Nanobody variants against a bacterial glutaredoxin

A phenylalanine on a loop of the target, a bacterial glutaredoxin, lay at the centre of this site, surrounded by side chains of the starting nanobody. All structures and outcomes here were computed, and none was confirmed by experiment.

Target sequence: MQDEVRSRIDELIKNNRVMVFMKGNKVFPSCGFSAQVVQILKHHGAEFETFNVLSDPDVRAGIKEYSDWPTIPQVYVDGEFVGGCDIVTDMHNSGELQKVLVVES

Starting nanobody: QLQLVESGGGLVQAGGSLRLSCTASGSTFLMGWFRQGPGKEREFVATIDWSGGAMYYVDSVKGRFTISRDNAKNTLYLQMNSLKSEDTAVYYCAATLPNSDDNSYWGKGTRVTVSS

Co-folded model of the target and the binder:
Amino acid sequence: MQDEVRSRIDELIKNNRVMVFMKGNKVFPSCGFSAQVVQILKHHGAEFETFNVLSDPDVRAGIKEYSDWPTIPQVYVDGEFVGGCDIVTDMHNSGELQKVLVVES
Amino acid sequence: QLQLVESGGGLVQAGGSLRLSCTASGSTFLMGWFRQGPGKEREFVATIDWSGGAMYYVDSVKGRFTISRDNAKNTLYLQMNSLKSEDTAVYYCAATLPNSDDNSYWGKGTRVTVSS
């Protein structure tokens, strides 16, 4: 991964408490897996930012190296990789995702 | 391949109502309505999840339009009330497949014309 690509990924993850690398946009995702992650996060009332990896092949390949995770979507919270669609779905169903998403006030 | 067929468009007076339908050829996950007015880009109107519990609307239609779905019939609806000339557009149905990496699917659209 080029240093520029890594720095861009670092910046996205640092600047957005909840960051999602996905296919398509937040309004209407481009695939069922990405749509599922977005719907789960909306269900929790989370504020989150998305990056459409279909618009940038270098970021698409880079994010898989960055997390050492082979698939899209990928969710990051507080700078840490949480998981893809399957993991986020499991955490949602168990109630663990709510604990990760809660913002202390 | 999933097919989406819209119906229910037509000519209506301002203040009137129309109900749009979109029948899918199979099971869907996220569904939504988009529209494209004359000389404009396609814009989001409303979405509904597979359960029908989470519905989202663009501000300009909130309170006037209602999205709903009947999963037994694989059909999406848009009830449009208090129509305005600004609602004149081709309305498109869109859907994703569950547990799929396929790109989202789109219908051919149904035309709605609101006369003042």

Numbering is sequential along each chain and follows no antibody scheme. That phenylalanine, target Phe28, was met by binder Leu30, Phe34, Thr47, Ala94 and Thr96. In the binder's CDR3 loop, Ser100 and Ser104 made backbone hydrogen bonds to the target, and Asp101 formed a salt bridge with target Lys23. Binder Phe29 rested on the adjoining target helix. Each trial was made on the current lead, initially this starting design.

Trial 1. Relative to the current lead, Thr96 to Lys with Ser100 to Val greatly weakened the predicted association. Binder Thr96 had packed against target Phe28 and Cys31, while the Ser100 backbone had hydrogen-bonded to target Gly32 and Phe33. A long, charged lysine may have suited that nonpolar spot poorly, but the variant had no reliable pose to show this.

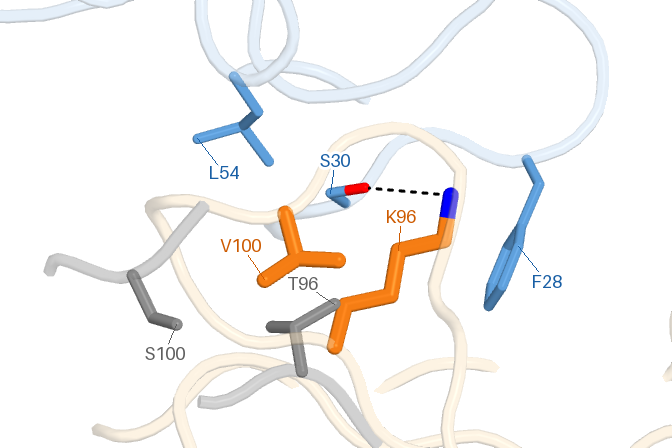
Thr96 to Lys and Ser100 to Val near target Phe28, Ser30 and Leu54, with the old binder laid onto the new pose, old side chains gray, new ones orange and target residues blue. Each close-up shows one of several predicted models, with close polar atoms joined by dashes; some don't hold up in repeat predictions, and the text doesn't count them.

Trial 2. The variant with Phe29 to Leu and Asn103 to Asp seemed, in prediction, to bind less strongly than the current lead. Binder Phe29, in CDR1, had covered target Ala35 and Gln36, whereas Asn103 had only grazed target Ser30. Leucine may have covered the helix less well than a ring, though the new contacts were uncertain.

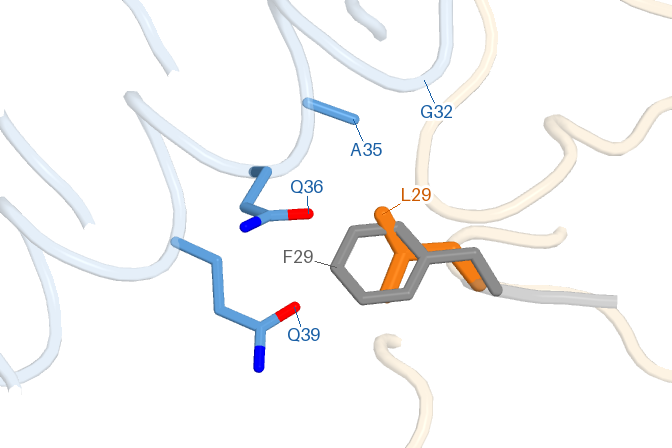
Phe29 to Leu beside target Gly32, Ala35, Gln36 and Gln39.

Trial 3. The variant with Tyr56 to Gln and Ser100 to Leu was dropped, as it was predicted to bind far worse. Binder Tyr56, just past CDR2, had lain against target Lys42. Losing that ring or disturbing the backbone bonds of binder Ser100 could each have mattered, and no dependable pose emerged to separate them.

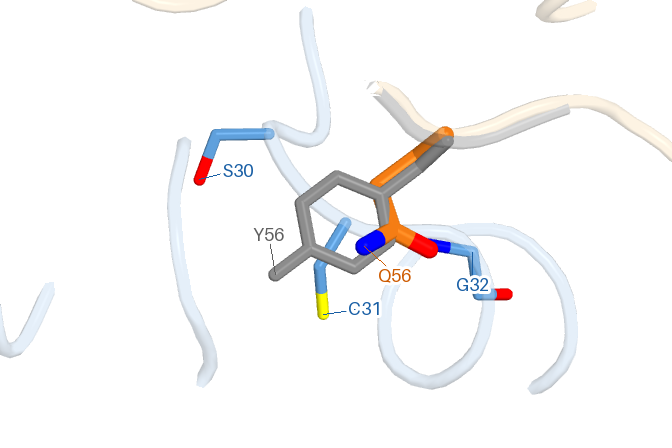
Tyr56 to Gln near target Ser30, Cys31 and Gly32, with the old binder laid onto the new pose.

Trial 4. Carrying Thr47 to Val and Asp49 to Ser, the binder was expected to attach less firmly. Binder Thr47 had flanked target Phe28, and Asp49, in CDR2, had brushed target Gln39. Valine keeps threonine's shape without its hydroxyl, and serine removes aspartate's charge. With the new placement unresolved, the contacts did not explain the loss.

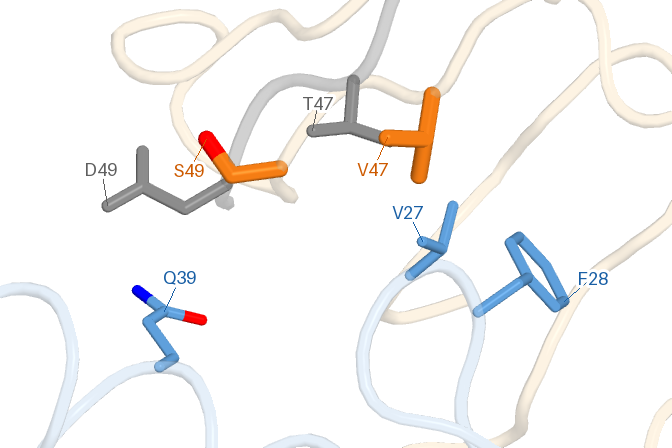
Thr47 to Val and Asp49 to Ser with target Val27, Phe28 and Gln39.

Trial 5. The outcome of Thr47 to Phe with Asn103 to His was a large loss of predicted binding. Binder Thr47 already touched target Phe28, so a bulky ring there may have crowded it. The complex was not modelled with confidence, and a cost from histidine, at a position that had skimmed target Ser30, remained possible.

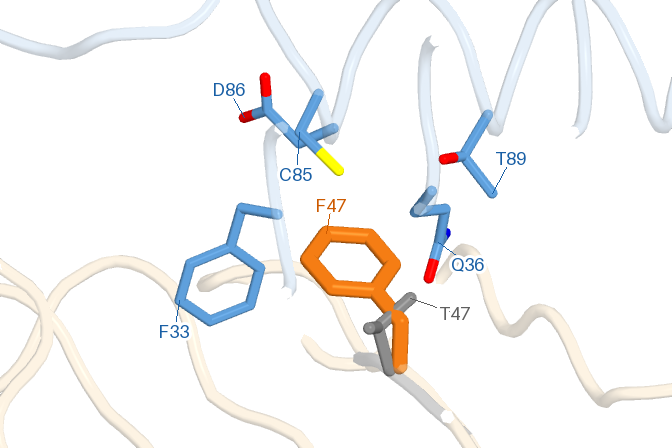
Thr47 to Phe near target Phe33, Gln36 and Cys85, with the old binder overlaid on the new pose.

Trial 6. For predicted binding, Thr96 to Pro with Leu97 to Gly was harmful. In CDR3, Thr96 had met target Phe28 and Cys31, and Leu97 had scarcely reached target Gly32. Proline restricts a backbone and glycine loosens it, so the pair may have reshaped the loop, although no trustworthy pose was obtained.

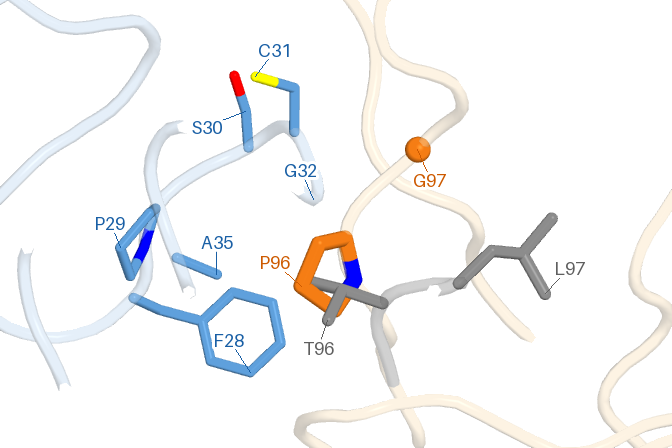
Thr96 to Pro and Leu97 to Gly beside target Phe28, Cys31 and Gly32.

Trial 7. Compared with the current lead, Ala94 to Leu with Ser100 to Val sharply weakened the modelled association. The methyl group of binder Ala94 had sat against target Phe28, where leucine may not have fitted. Branched valine could also have strained the backbone that bonded to target Gly32 and Phe33. The new arrangement was uncertain.

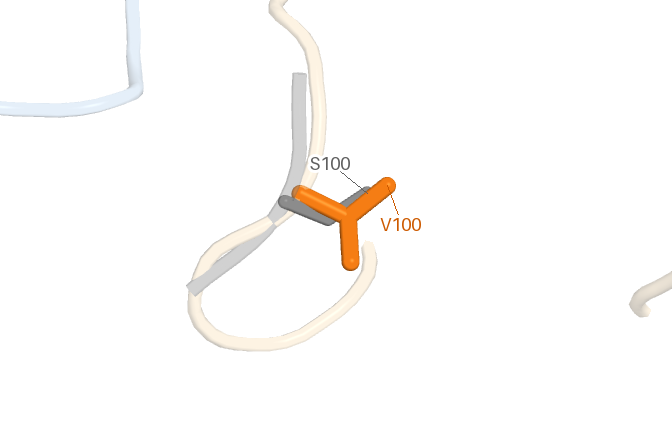
Ser100 to Val, with the old binder laid onto the new pose and no target residue close enough to draw.

Trial 8. With Asn103 to Gln and Ser104 to Phe, the variant appeared in the computation to bind much less strongly than the current lead. Binder Ser104 had paired its backbone with that of target Ser30, which Asn103 touched only lightly. A large ring may have prevented that close approach, but the variant could not be placed reliably.

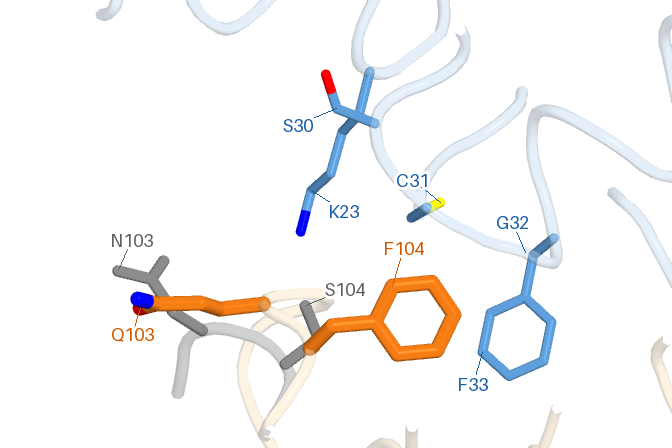
Ser104 to Phe and Asn103 to Gln near target Lys23, Ser30 and Phe33, with the old binder overlaid on the new pose.

Trial 9. The variant with Thr47 to Ile and Asp101 to Trp was discarded, with far worse predicted binding. Binder Asp101 had paired with target Lys23 and leaned on target Phe33. Tryptophan cannot form that salt bridge, and isoleucine added bulk where Thr47 had met target Phe28. Without a settled pose, either remained a plausible cause.

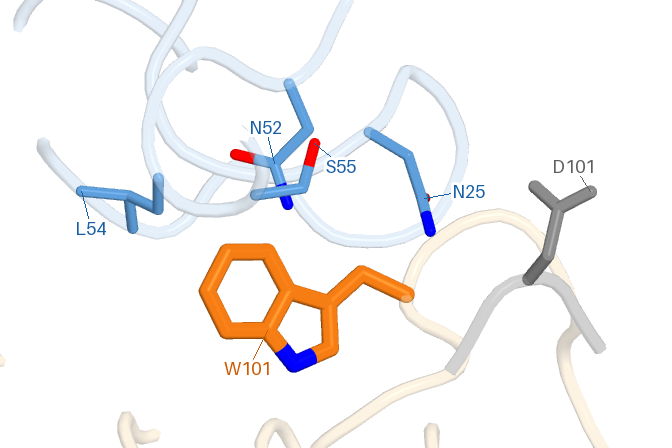
Asp101 to Trp near target Asn25, Asn52 and Leu54, with the old binder laid onto the new pose.

Trial 10. Carrying Phe29 to Glu and Ser100 to Asn, the binder was predicted to attach far less firmly. Glutamate put a charge where a ring had covered target Ala35 and Gln36, probably sacrificing nonpolar packing. Asparagine, although polar like serine, may have disturbed the backbone bonds to target Gly32 and Phe33. The resulting contacts were unresolved.

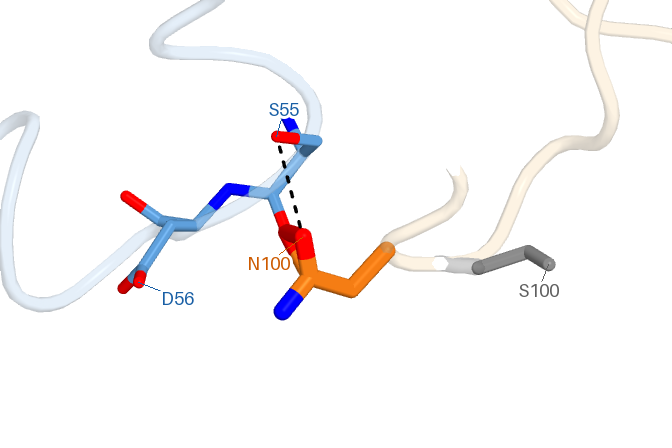
Ser100 to Asn near target Ser55 and Asp56, with the old binder superimposed on the new pose.

Trial 11. The result of Phe29 to Leu with Leu97 to Arg was a loss of computed binding. Binder Leu97 had made only marginal contact with target Gly32, and the new pose was doubtful. Leucine at binder position 29 had now lost with different partners, suggesting, without isolating the effect, that target Ala35 and Gln36 suited an aromatic ring better.

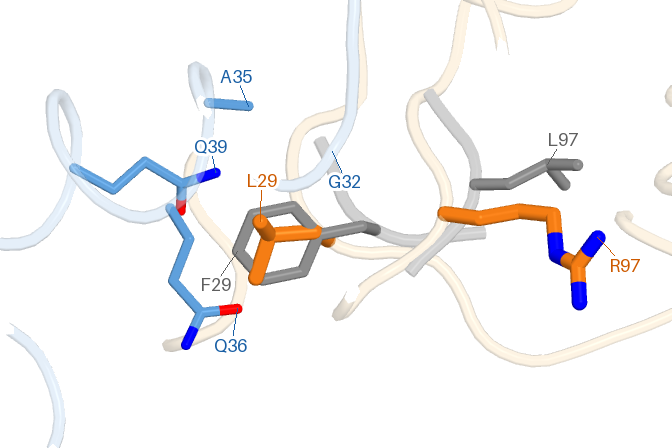
Phe29 to Leu and Leu97 to Arg beside target Gly32, Ala35, Gln36 and Gln39.

Trial 12. For modelled binding, Tyr56 to Asp with Ser100 to Asp was very harmful. Aspartate might in principle have paired with target Lys42, on which binder Tyr56 had rested, but no credible pose supported this. The other aspartate added charge beside binder Asp101 and Asp102, perhaps unsettling the loop that bonded to target Gly32 and Phe33.

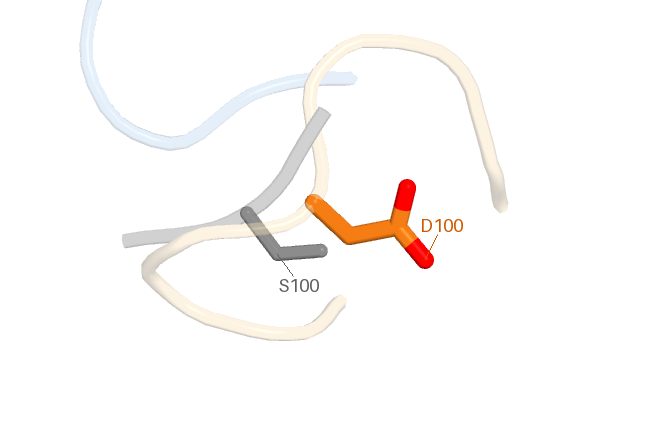
Ser100 to Asp, with the old binder overlaid on the new pose and no target residue near enough to draw.

Trial 13. Relative to the current lead, Ser100 to Met with Asn103 to His greatly weakened the predicted association. No reliable contacts replaced those with target Ser30, Gly32 and Phe33. Every replacement of binder Ser100 had been larger and had accompanied a large loss, suggesting that its backbone bonds needed a small side chain, though each came with another mutation.

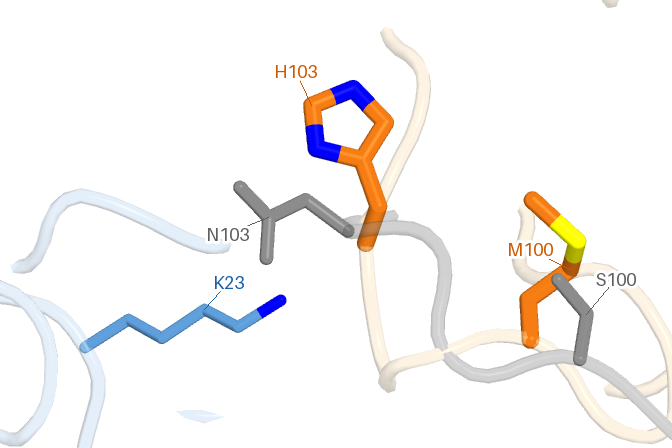
Ser100 to Met and Asn103 to His near target Lys23, with the old binder laid onto the new pose.

Trial 14. The variant with Asn103 to Asp and Ser104 to Val seemed, in prediction, to bind more strongly than the current lead, and it took over that role. Binder Val104 kept the backbone bond to target Ser30 and added packing against target Phe28 and Ser30. Asp103, like the asparagine, only grazed Ser30. A compact nonpolar group beside the target's ring was the likelier source of the gain, but neither mutation was tried alone.

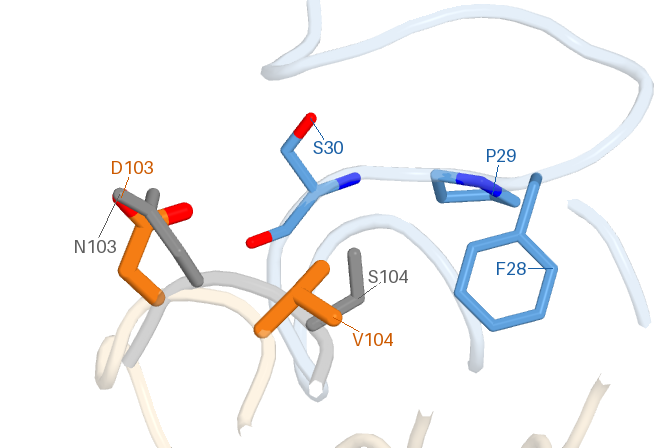
Ser104 to Val and Asn103 to Asp with target Phe28, Pro29 and Ser30.

Trial 15. The variant with Phe29 to Asn and Thr47 to Gln was dropped, being predicted to bind far worse. Polar amides replaced the ring on target Ala35 and Gln36 and the short side chain beside target Phe28. Lost packing and crowding were both reasonable inferences, though the binder's position was left in doubt.

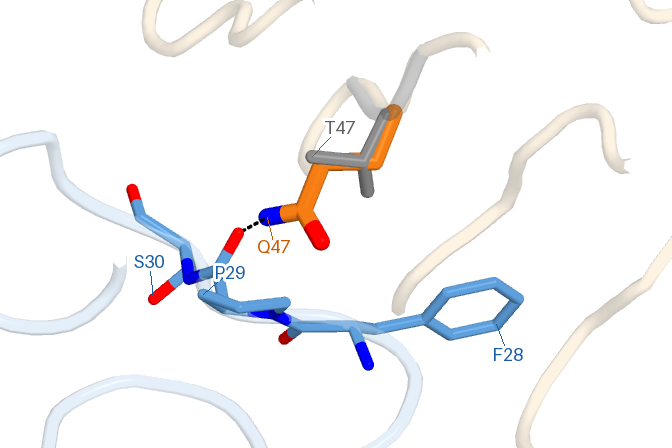
Thr47 to Gln near target Phe28, Pro29 and Ser30, with the old binder superimposed on the new pose.

Trial 16. Carrying Asp49 to Tyr and Trp50 to Ser, the binder was expected to attach more firmly, and it became the current lead. Both old residues had merely brushed target Gln39. Binder Tyr49 packed against target Ala35 and Gln39 and hydrogen-bonded to the Ala35 backbone, while Ser50 made no steady contact. Binder Tyr56 also regained its contact with target Lys42. Tyrosine's reach to the helix may have helped, as may removal of the bulky tryptophan.

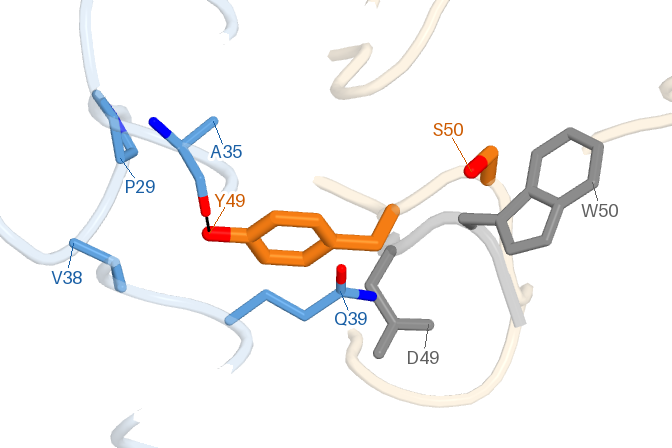
Asp49 to Tyr and Trp50 to Ser beside target Pro29, Ala35, Val38 and Gln39.

Trial 17. The outcome of Tyr49 to Asp with Ala95 to Met was a gain in predicted binding, and both mutations were carried forward. The restored binder Asp49 lacked tyrosine's contacts with target Ala35 but lay against Gln39, and binder Ser50 now hydrogen-bonded to that glutamine. Met95, like the alanine, hardly touched target Phe28. A smaller residue at position 49 may have let Ser50 approach the helix, although an indirect effect of methionine could not be excluded.

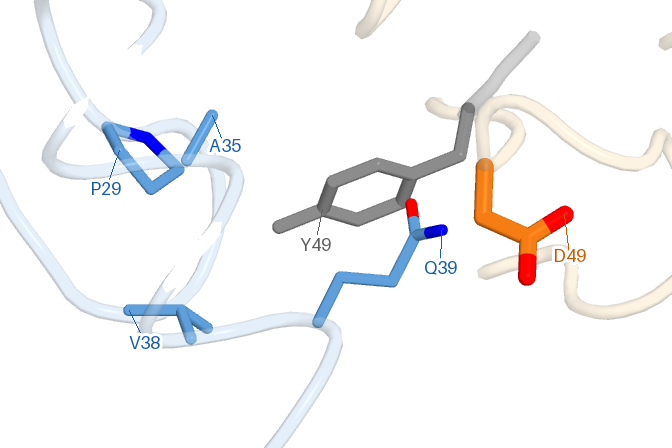
Tyr49 to Asp beside target Pro29, Ala35, Val38 and Gln39.

Trial 18. For predicted binding, Met31 to Ile with Val104 to Met was very harmful. Binder Met31 had only skirted target Phe28, whereas Val104 had fitted against Phe28 and Ser30. Methionine, like phenylalanine earlier, may have been too large at position 104. Isoleucine could also have altered the binder's own packing, and no dependable pose settled the matter.

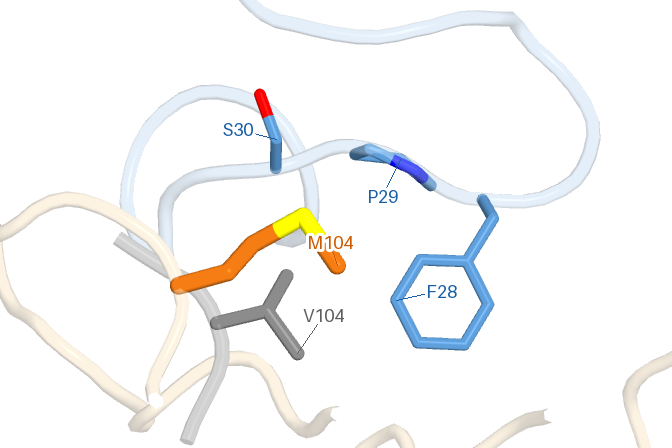
Val104 to Met with target Phe28, Pro29 and Ser30.

The best design overall came from trial 17 and was predicted to bind far better than the start. It carried Trp50 to Ser, Ala95 to Met, Asn103 to Asp and Ser104 to Val, with position 49 back at aspartate. Its interface was modelled with confidence, and binder Tyr56 now rested on target Val27.

Final nanobody: QLQLVESGGGLVQAGGSLRLSCTASGSTFLMGWFRQGPGKEREFVATIDSSGGAMYYVDSVKGRFTISRDNAKNTLYLQMNSLKSEDTAVYYCAMTLPNSDDDVYWGKGTRVTVSS

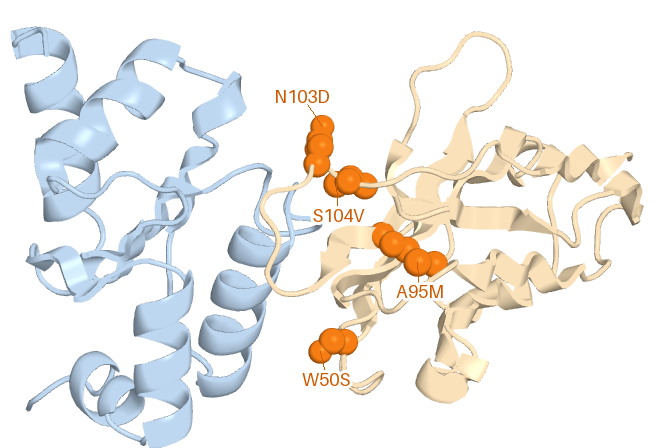
The whole final complex, with the target pale blue, the binder pale orange and the side chains that differ from the start as orange spheres.

The predictions favored a close, largely nonpolar enclosure for target Phe28, built from binder Leu30, Phe34, Thr47, Ala94 and Val104, with Phe44 and Tyr56 on target Val27 and Thr96 on target Cys31. In CDR3 they favored a small serine at position 100 for backbone bonding to target Gly32 and Phe33, an aspartate at 101 facing target Lys23, and a compact valine at 104 alongside target Ser30. Along the target helix, they favored an aromatic ring at binder position 29 and small polar residues at 49 and 50 beside target Gln39, although tyrosine at 49 was also accommodated.

They disfavored larger residues at binder positions 47, 94 and 100, phenylalanine or methionine at 104, and replacement of Phe29, Tyr56, Thr96 or Asp101. Even valine at 47 was part of a predicted loss. Because the mutations came in pairs, these preferences remained inferences, best supported at binder Phe29, Thr47 and Ser100, where varied replacements all pointed the same way.